Nanobody substitutions against a pyrin domain-containing protein from Pomacentridae

The binder covers a mostly helical surface near the C-terminal end of the target, a pyrin domain-containing protein from the damselfish family, Pomacentridae. Hydrophobic side chains lie there among basic and acidic ones, with loops at the rim. Nothing here has been assayed: all structures and effects on binding are model predictions.

Target sequence: MTTPKEILLRTLEELGKEEFDKFKWYLNQEGVLEDFKSIPKSRLEDANRVNTVDQMVQINGTTNAIKVTEKVLMKMNKIELVRKISRTIKECTGK

Starting nanobody (VHH, 124 residues): QVQLQESGGGLVQAGDSLRLSCAASGRTSDILEIGWFRQAPGKEREFVAGIYWYGGNTHYADFVKGRFTISRDNVKNTVYLQMNSLKPEDTAVYYCAAGLLGEDNFDDDGDGYWGQGTQVTVSS

Numbering runs sequentially along each chain and follows no antibody scheme. At the start, the binder's CDR1 reaches target D35, M74 and V82, CDR2 covers target K71, M74, N77, I79 and R83, and CDR3 meets target K67, E70 and K90. Substitutions always refer to the binder. Each candidate is built on the current lead, initially this starting design.

Candidate 1. The predicted affinity conferred by N105->P, in CDR3, roughly equals that of the current lead. The asparagine only grazes target S86, and the proline makes no lasting contact. With little to lose or gain at this position, the starting design stays.

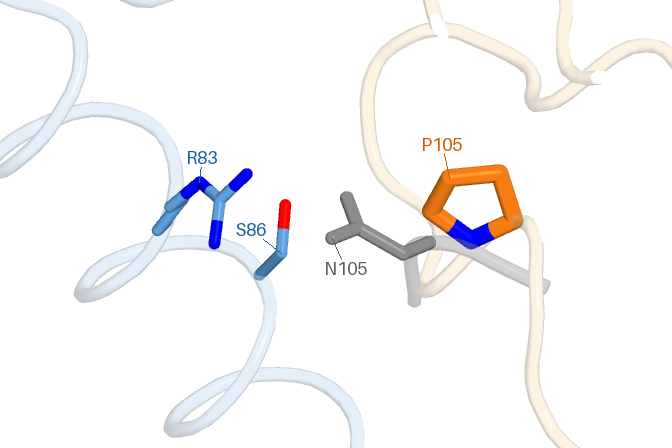
N105->P near target R83 and S86, with the old side chain gray, the new one orange and target residues blue. Each close-up shows one of several predicted models, with close polar atoms joined by dashes; the text follows the consensus of the predictions, so the two can differ.

Candidate 2. Following Y54->W/G102->D/D104->E, predicted binding is sharply reduced. Binder Y54 in CDR2 lies against target K71 and M74, while in CDR3 the G102 backbone hydrogen-bonds to target E70 and D104 rests against target K90. The variant cannot be placed reliably. An aspartate near target E70 could be repelled, but the three substitutions cannot be separated.

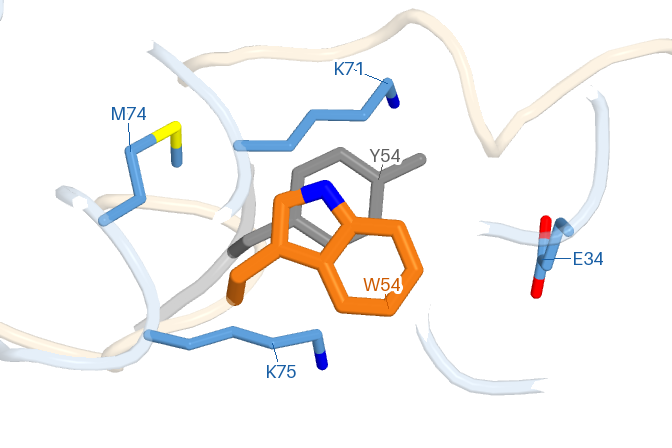
Y54->W with target E34, K71, M74 and K75.

Candidate 3. Against the current lead, Y52->D/D108->E is predicted to make a far poorer binder. Binder Y52 in CDR2 covers target M74 and I79 and hydrogen-bonds to R83, whereas binder D108 in CDR3 has no persistent partner. No dependable binding mode emerges. Replacing a ring with a short, charged group beside hydrophobic residues is the likelier cause, though it is not tested alone.

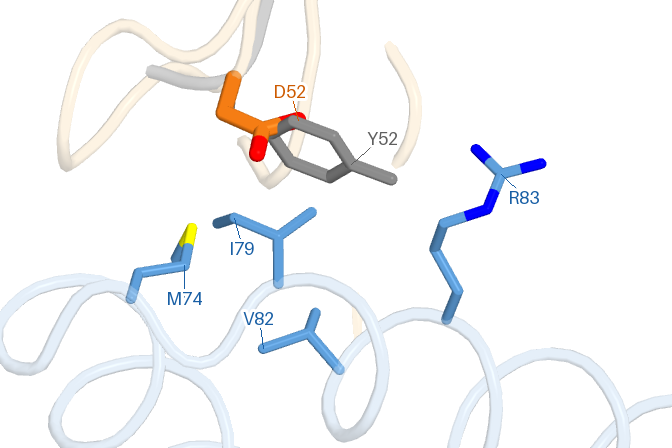
Y52->D laid onto the earlier design's pose, with target M74, I79, V82 and R83.

Candidate 4. By the model's reckoning, the G102->Y/D104->G/N105->P variant is a much stronger binder than the current lead. Binder Y102 keeps the backbone hydrogen bond to target E70 and adds a ring against target T63, I66, K67 and I89. Binder G104 gives up target K90 and just brushes S86, where P105 now settles. Elsewhere, binder D30 gains a salt bridge to target K67, L101 reaches target E70, and L32 loses target V82. Burying the ring plausibly drives the gain, although the three CDR3 changes may cooperate. This becomes the current lead.

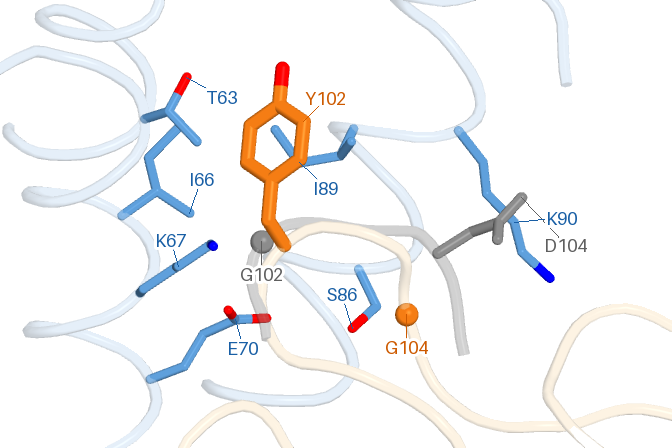
G102->Y/D104->G with target T63, I66, K67, E70, S86, I89 and K90.

Candidate 5. The modelled affinity conferred by L32->K, in CDR1, exceeds that of the current lead. The leucine touches only target M74. The lysine lies along target M74 and V82, forms a salt bridge with E70 and hydrogen-bonds to S86, so its long carbon chain and charged tip both seem to suit the site. Binder G104 also gains a backbone-to-backbone hydrogen bond with target K95, and P105 reaches target K90. The substitution is carried forward.

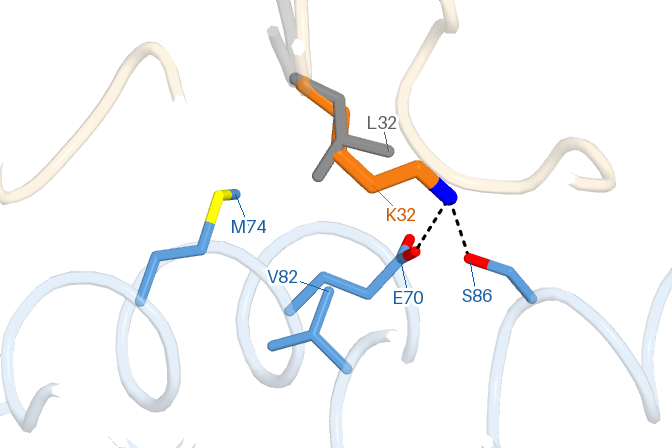
L32->K with target E70, M74, V82 and S86.

Candidate 6. Following the reversion P105->N, computed binding drops steeply. The proline sits against target S86 and K90, and with asparagine the model finds no convincing placement. The two residues were interchangeable in candidate 1, so proline's value depends on context. Its restricted backbone may hold the remodelled CDR3 in shape.

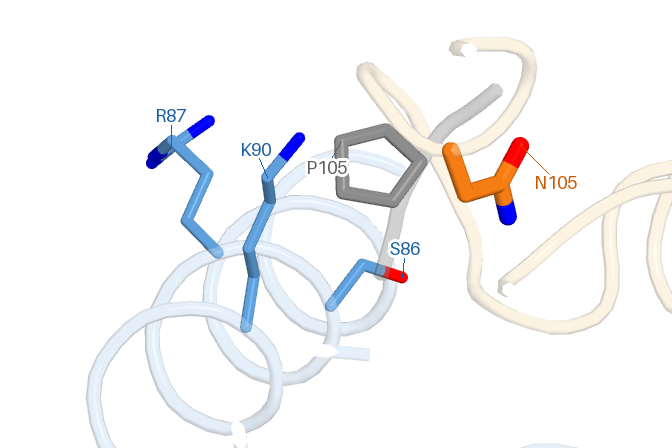
P105->N laid onto the earlier design's pose, with target S86, R87 and K90.

Candidate 7. Against the current lead, Y52->Q is predicted to leave a much poorer binder. Glutamine retains target I79 but loses M74 and the hydrogen bond to R83. Binder N57 also slips off target I79, and G104 loses its bond to target K95. Tyrosine apparently supplies a broad nonpolar face and a well-placed hydroxyl that a flexible amide cannot replace.

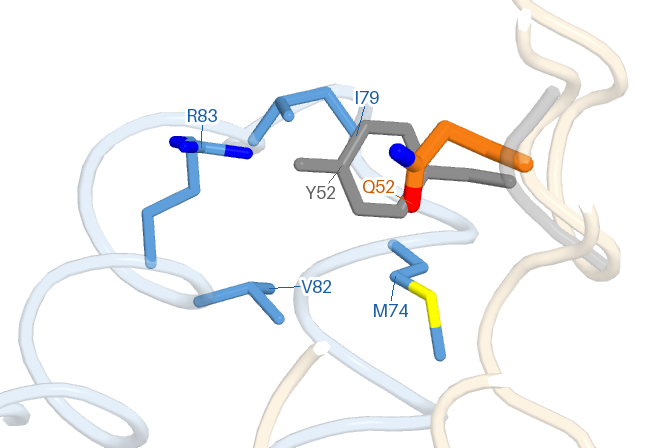
Y52->Q with target M74, I79, V82 and R83.

Candidate 8. By the model's reckoning, the Y102->W variant binds far more weakly than the current lead. The tyrosine fits among target T63, I66, K67 and I89, with its backbone bonded to E70. The tryptophan variant has no trustworthy bound structure. The larger indole may not fit there, so being aromatic seems insufficient.

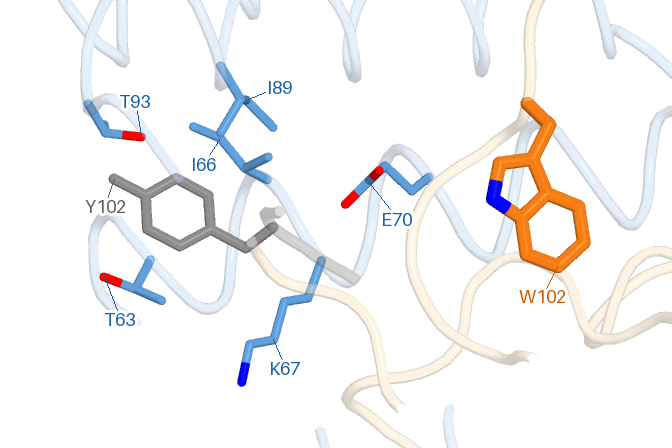
Y102->W laid onto the earlier design's pose, with target T63, I66, K67, E70, I89 and T93.

Candidate 9. The predicted affinity conferred by Y54->R trails that of the current lead by a wide margin. In the lead, binder Y54 hydrogen-bonds to target E34 and lies across K71, M74 and K75. With arginine the placement becomes uncertain. Although it could in principle pair with target E34, it removes the ring and brings positive charge close to two target lysines, either of which may explain the loss.

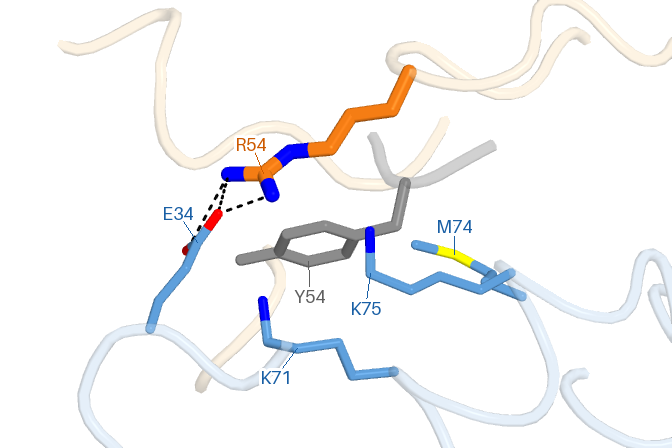
Y54->R with target E34, K71, M74 and K75.

Candidate 10. Following S29->N/Y54->R, modelled binding is greatly reduced. Binder S29 in CDR1 hydrogen-bonds to target D35, but neither new residue holds any contact. The salt bridges from binder D30 to target K67 and from binder D111 to target K90 vanish, as does the bond from binder G104 to target K95. Candidate 9 suggests the arginine suffices to cause this.

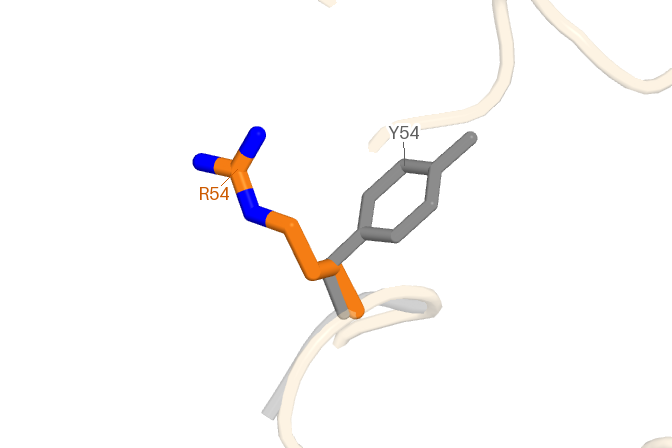
Y54->R with the old binder laid onto the new pose, where no target residue is close enough to be drawn.

Candidate 11. Against the current lead, K32->V is expected to give a far poorer binder. Valine keeps only target M74, being uncharged and probably too short to reach E70, V82 and S86. Binder N57, G104 and P105 lose target I79, K95 and K90, respectively. A new salt bridge between binder E33 and target R83 does not compensate.

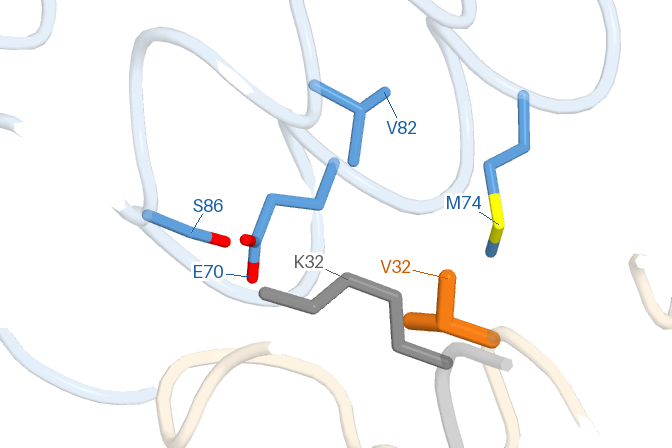
K32->V with target E70, M74, V82 and S86.

Candidate 12. By the model's reckoning, the G55->E/E103->D variant is about as good a binder as the current lead. Both original residues only skim the target. Now E55 in CDR2 touches target N77, and D103 in CDR3 forms a salt bridge with target K95. Binder S29 adds target E34 and K71, and L101 adds target F36. However, binder D30, Y52 and G104 lose target K67, M74 and K95, respectively. Gains and losses appear to cancel, and the lead is unchanged.

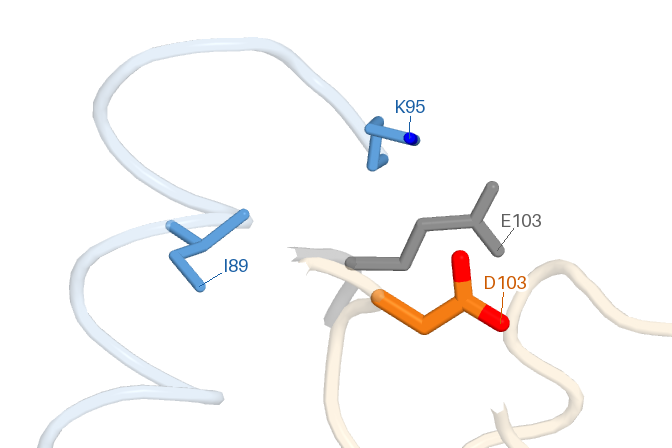
E103->D with target I89 and K95.

Candidate 13. The computed affinity conferred by N57->A/F106->L exceeds that of the current lead. In CDR2, the alanine keeps target I79 but gives up the hydrogen bond to N77. In CDR3, neither F106 nor L106 contacts the target consistently. The salt bridge to target K90 passes from binder D111 to D109. These contacts do not explain the gain. Both substitutions are carried forward.

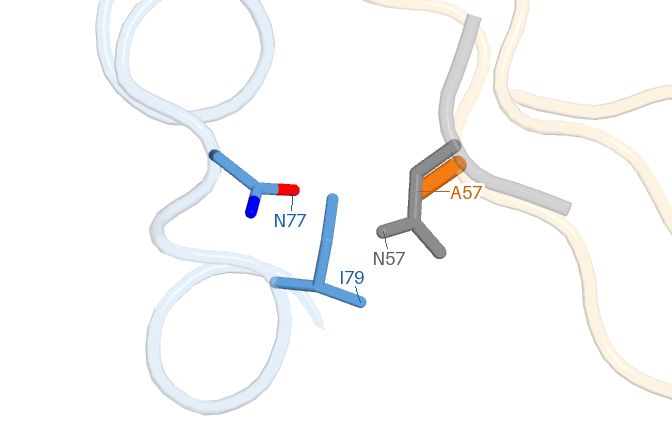
N57->A with target N77 and I79.

Candidate 14. Following Y52->L/Y54->M/G104->N, predicted binding falls heavily. The two binder tyrosines flank target M74 and hydrogen-bond to R83 and E34, while binder G104 pairs with the backbone of target K95. The variant yields no credible arrangement. Leucine and methionine stay hydrophobic but lack rings and hydroxyls, and asparagine may restrict the CDR3 backbone. No single substitution can be blamed.

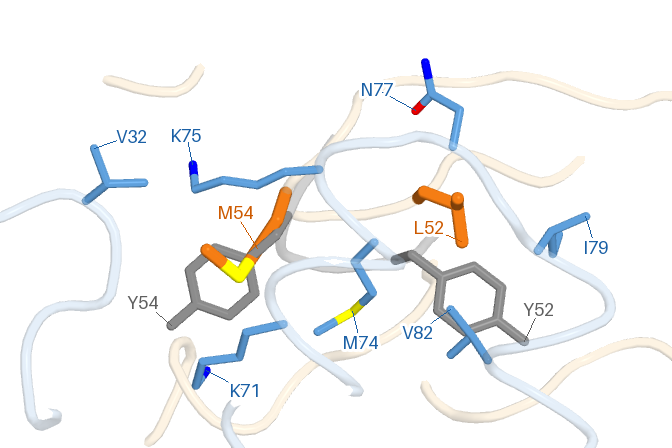
Y52->L/Y54->M with target V32, K71, M74, K75, N77, I79 and V82.

Candidate 15. Against the current lead, A57->N is predicted to leave binding essentially unchanged. Asparagine restores the hydrogen bond to target N77 and still touches I79, so that bond seems worth little. This reversion also points to F106->L as the source of the gain in candidate 13, perhaps through the shape of CDR3. The lead keeps A57.

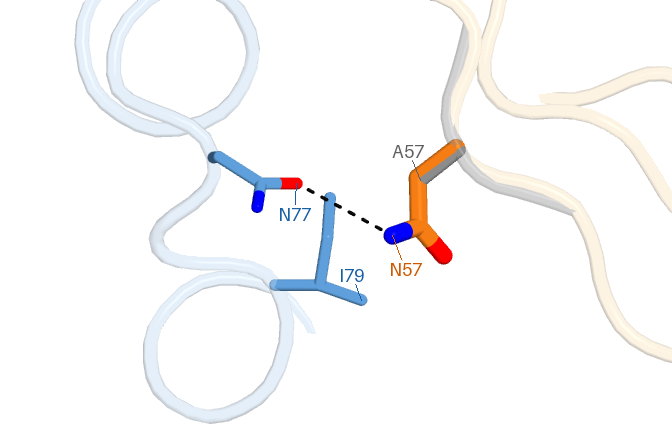
A57->N with target N77 and I79.

Candidate 16. By the model's reckoning, the S29->N/D107->Q variant binds about as well as the current lead. Binder N29 preserves the hydrogen bond to target D35 and lies against E34 and D35. In CDR3, Q107 loses the aspartate's salt bridge to target K90, and binder D109 loses its own too. These bridges may be too exposed to contribute much, or the added CDR1 contact may offset them. Neither substitution is kept.

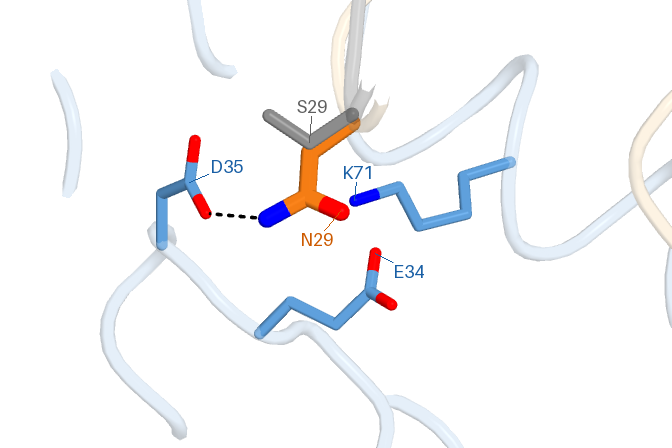
S29->N with target E34, D35 and K71.

Candidate 17. The predicted affinity conferred by K32->L trails that of the current lead. Leucine retains target M74 but loses E70, V82 and S86. The hydrogen bonds from binder Y54 to target E34 and from binder G104 to target K95 also go. This mirrors candidate 5 and, together with the valine result, suggests that position 32 benefits from reach and positive charge.

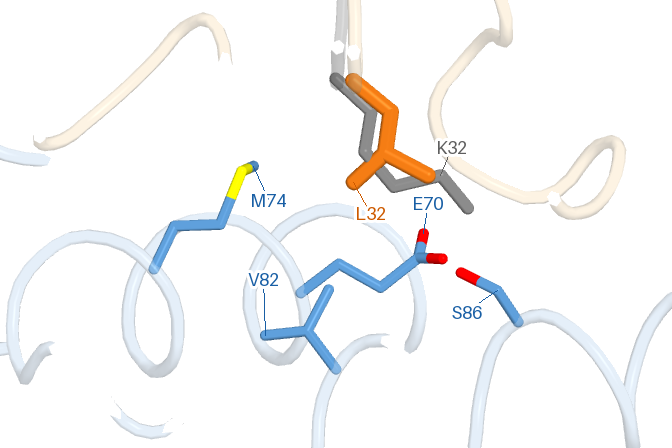
K32->L with target E70, M74, V82 and S86.

Candidate 18. Following D109->E, in CDR3, modelled binding is practically unaltered. The longer side chain keeps the charge but no longer holds the salt bridge to target K90. That pairing appears dispensable, and the lead stays.

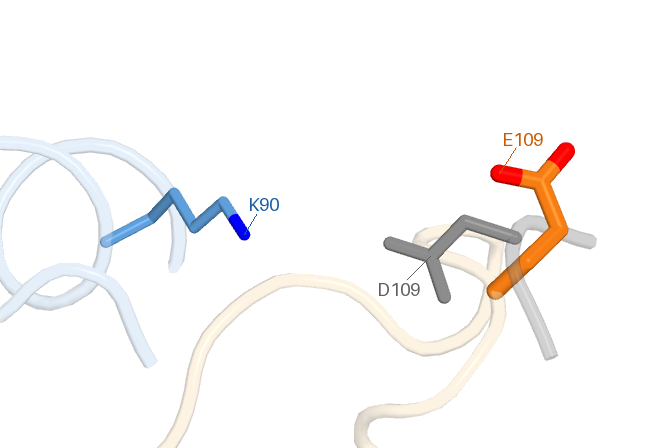
D109->E with target K90.

Candidate 19. Against the current lead, Y102->S/G104->D is predicted to make a poorer binder. Serine keeps target I66, K67 and the backbone bond to E70, but no longer reaches T63 or I89. Binder D104 trades the backbone bond with target K95 for contact with K90, and L101 loses target E70. The smaller buried surface and the loss of glycine are both plausible causes.

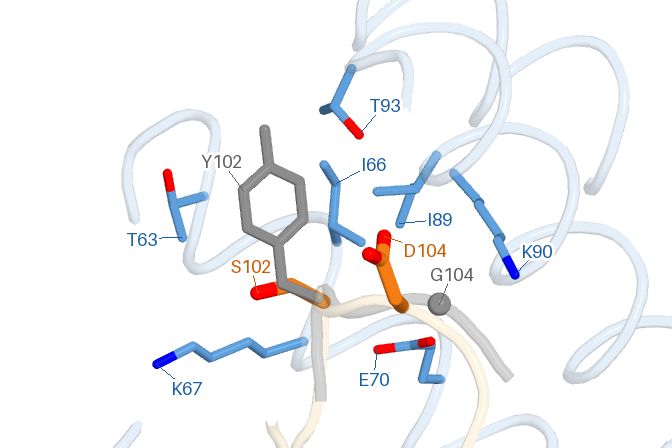
Y102->S/G104->D with target T63, I66, K67, E70, I89, K90 and T93.

The best design overall is candidate 13, carrying L32->K/N57->A/G102->Y/D104->G/N105->P/F106->L. It is predicted to bind far more strongly than the starting design, and its interface is modelled with confidence.

Final sequence: QVQLQESGGGLVQAGDSLRLSCAASGRTSDIKEIGWFRQAPGKEREFVAGIYWYGGATHYADFVKGRFTISRDNVKNTVYLQMNSLKPEDTAVYYCAAGLLYEGPLDDDGDGYWGQGTQVTVSS

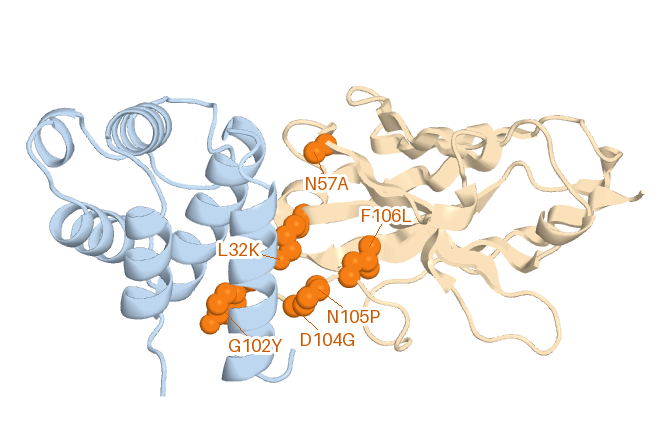
The whole final complex, with the target pale blue, the binder pale orange and side chains that differ from the start as orange spheres.

For this target, the predictions favor two CDR2 tyrosines around target M74: binder Y52 toward target I79 and R83, and binder Y54 toward target E34, K71 and K75. In CDR1 they favor lysine at 32, long enough to cross target M74 and V82 and pair with E70. In CDR3 they favor tyrosine at 102 against target T63, I66, K67 and I89, with glycine at 104 beside the target K95 backbone and proline at 105 against target S86, R87 and K90. The case for glycine rests only on combined substitutions, and the preference for leucine at 106 is inferred without any direct contact.

The periphery looks more forgiving. Binder positions 29, 55, 57, 103, 107 and 109 accept the alternatives tried, and extra salt bridges or hydrogen bonds there bring no evident predicted gain. The predictions argue against replacing either CDR2 tyrosine, and in particular against glutamine at 52 or arginine at 54. They also disfavor shorter nonpolar residues at 32, tryptophan at 102, and asparagine at 105 once CDR3 is remodelled.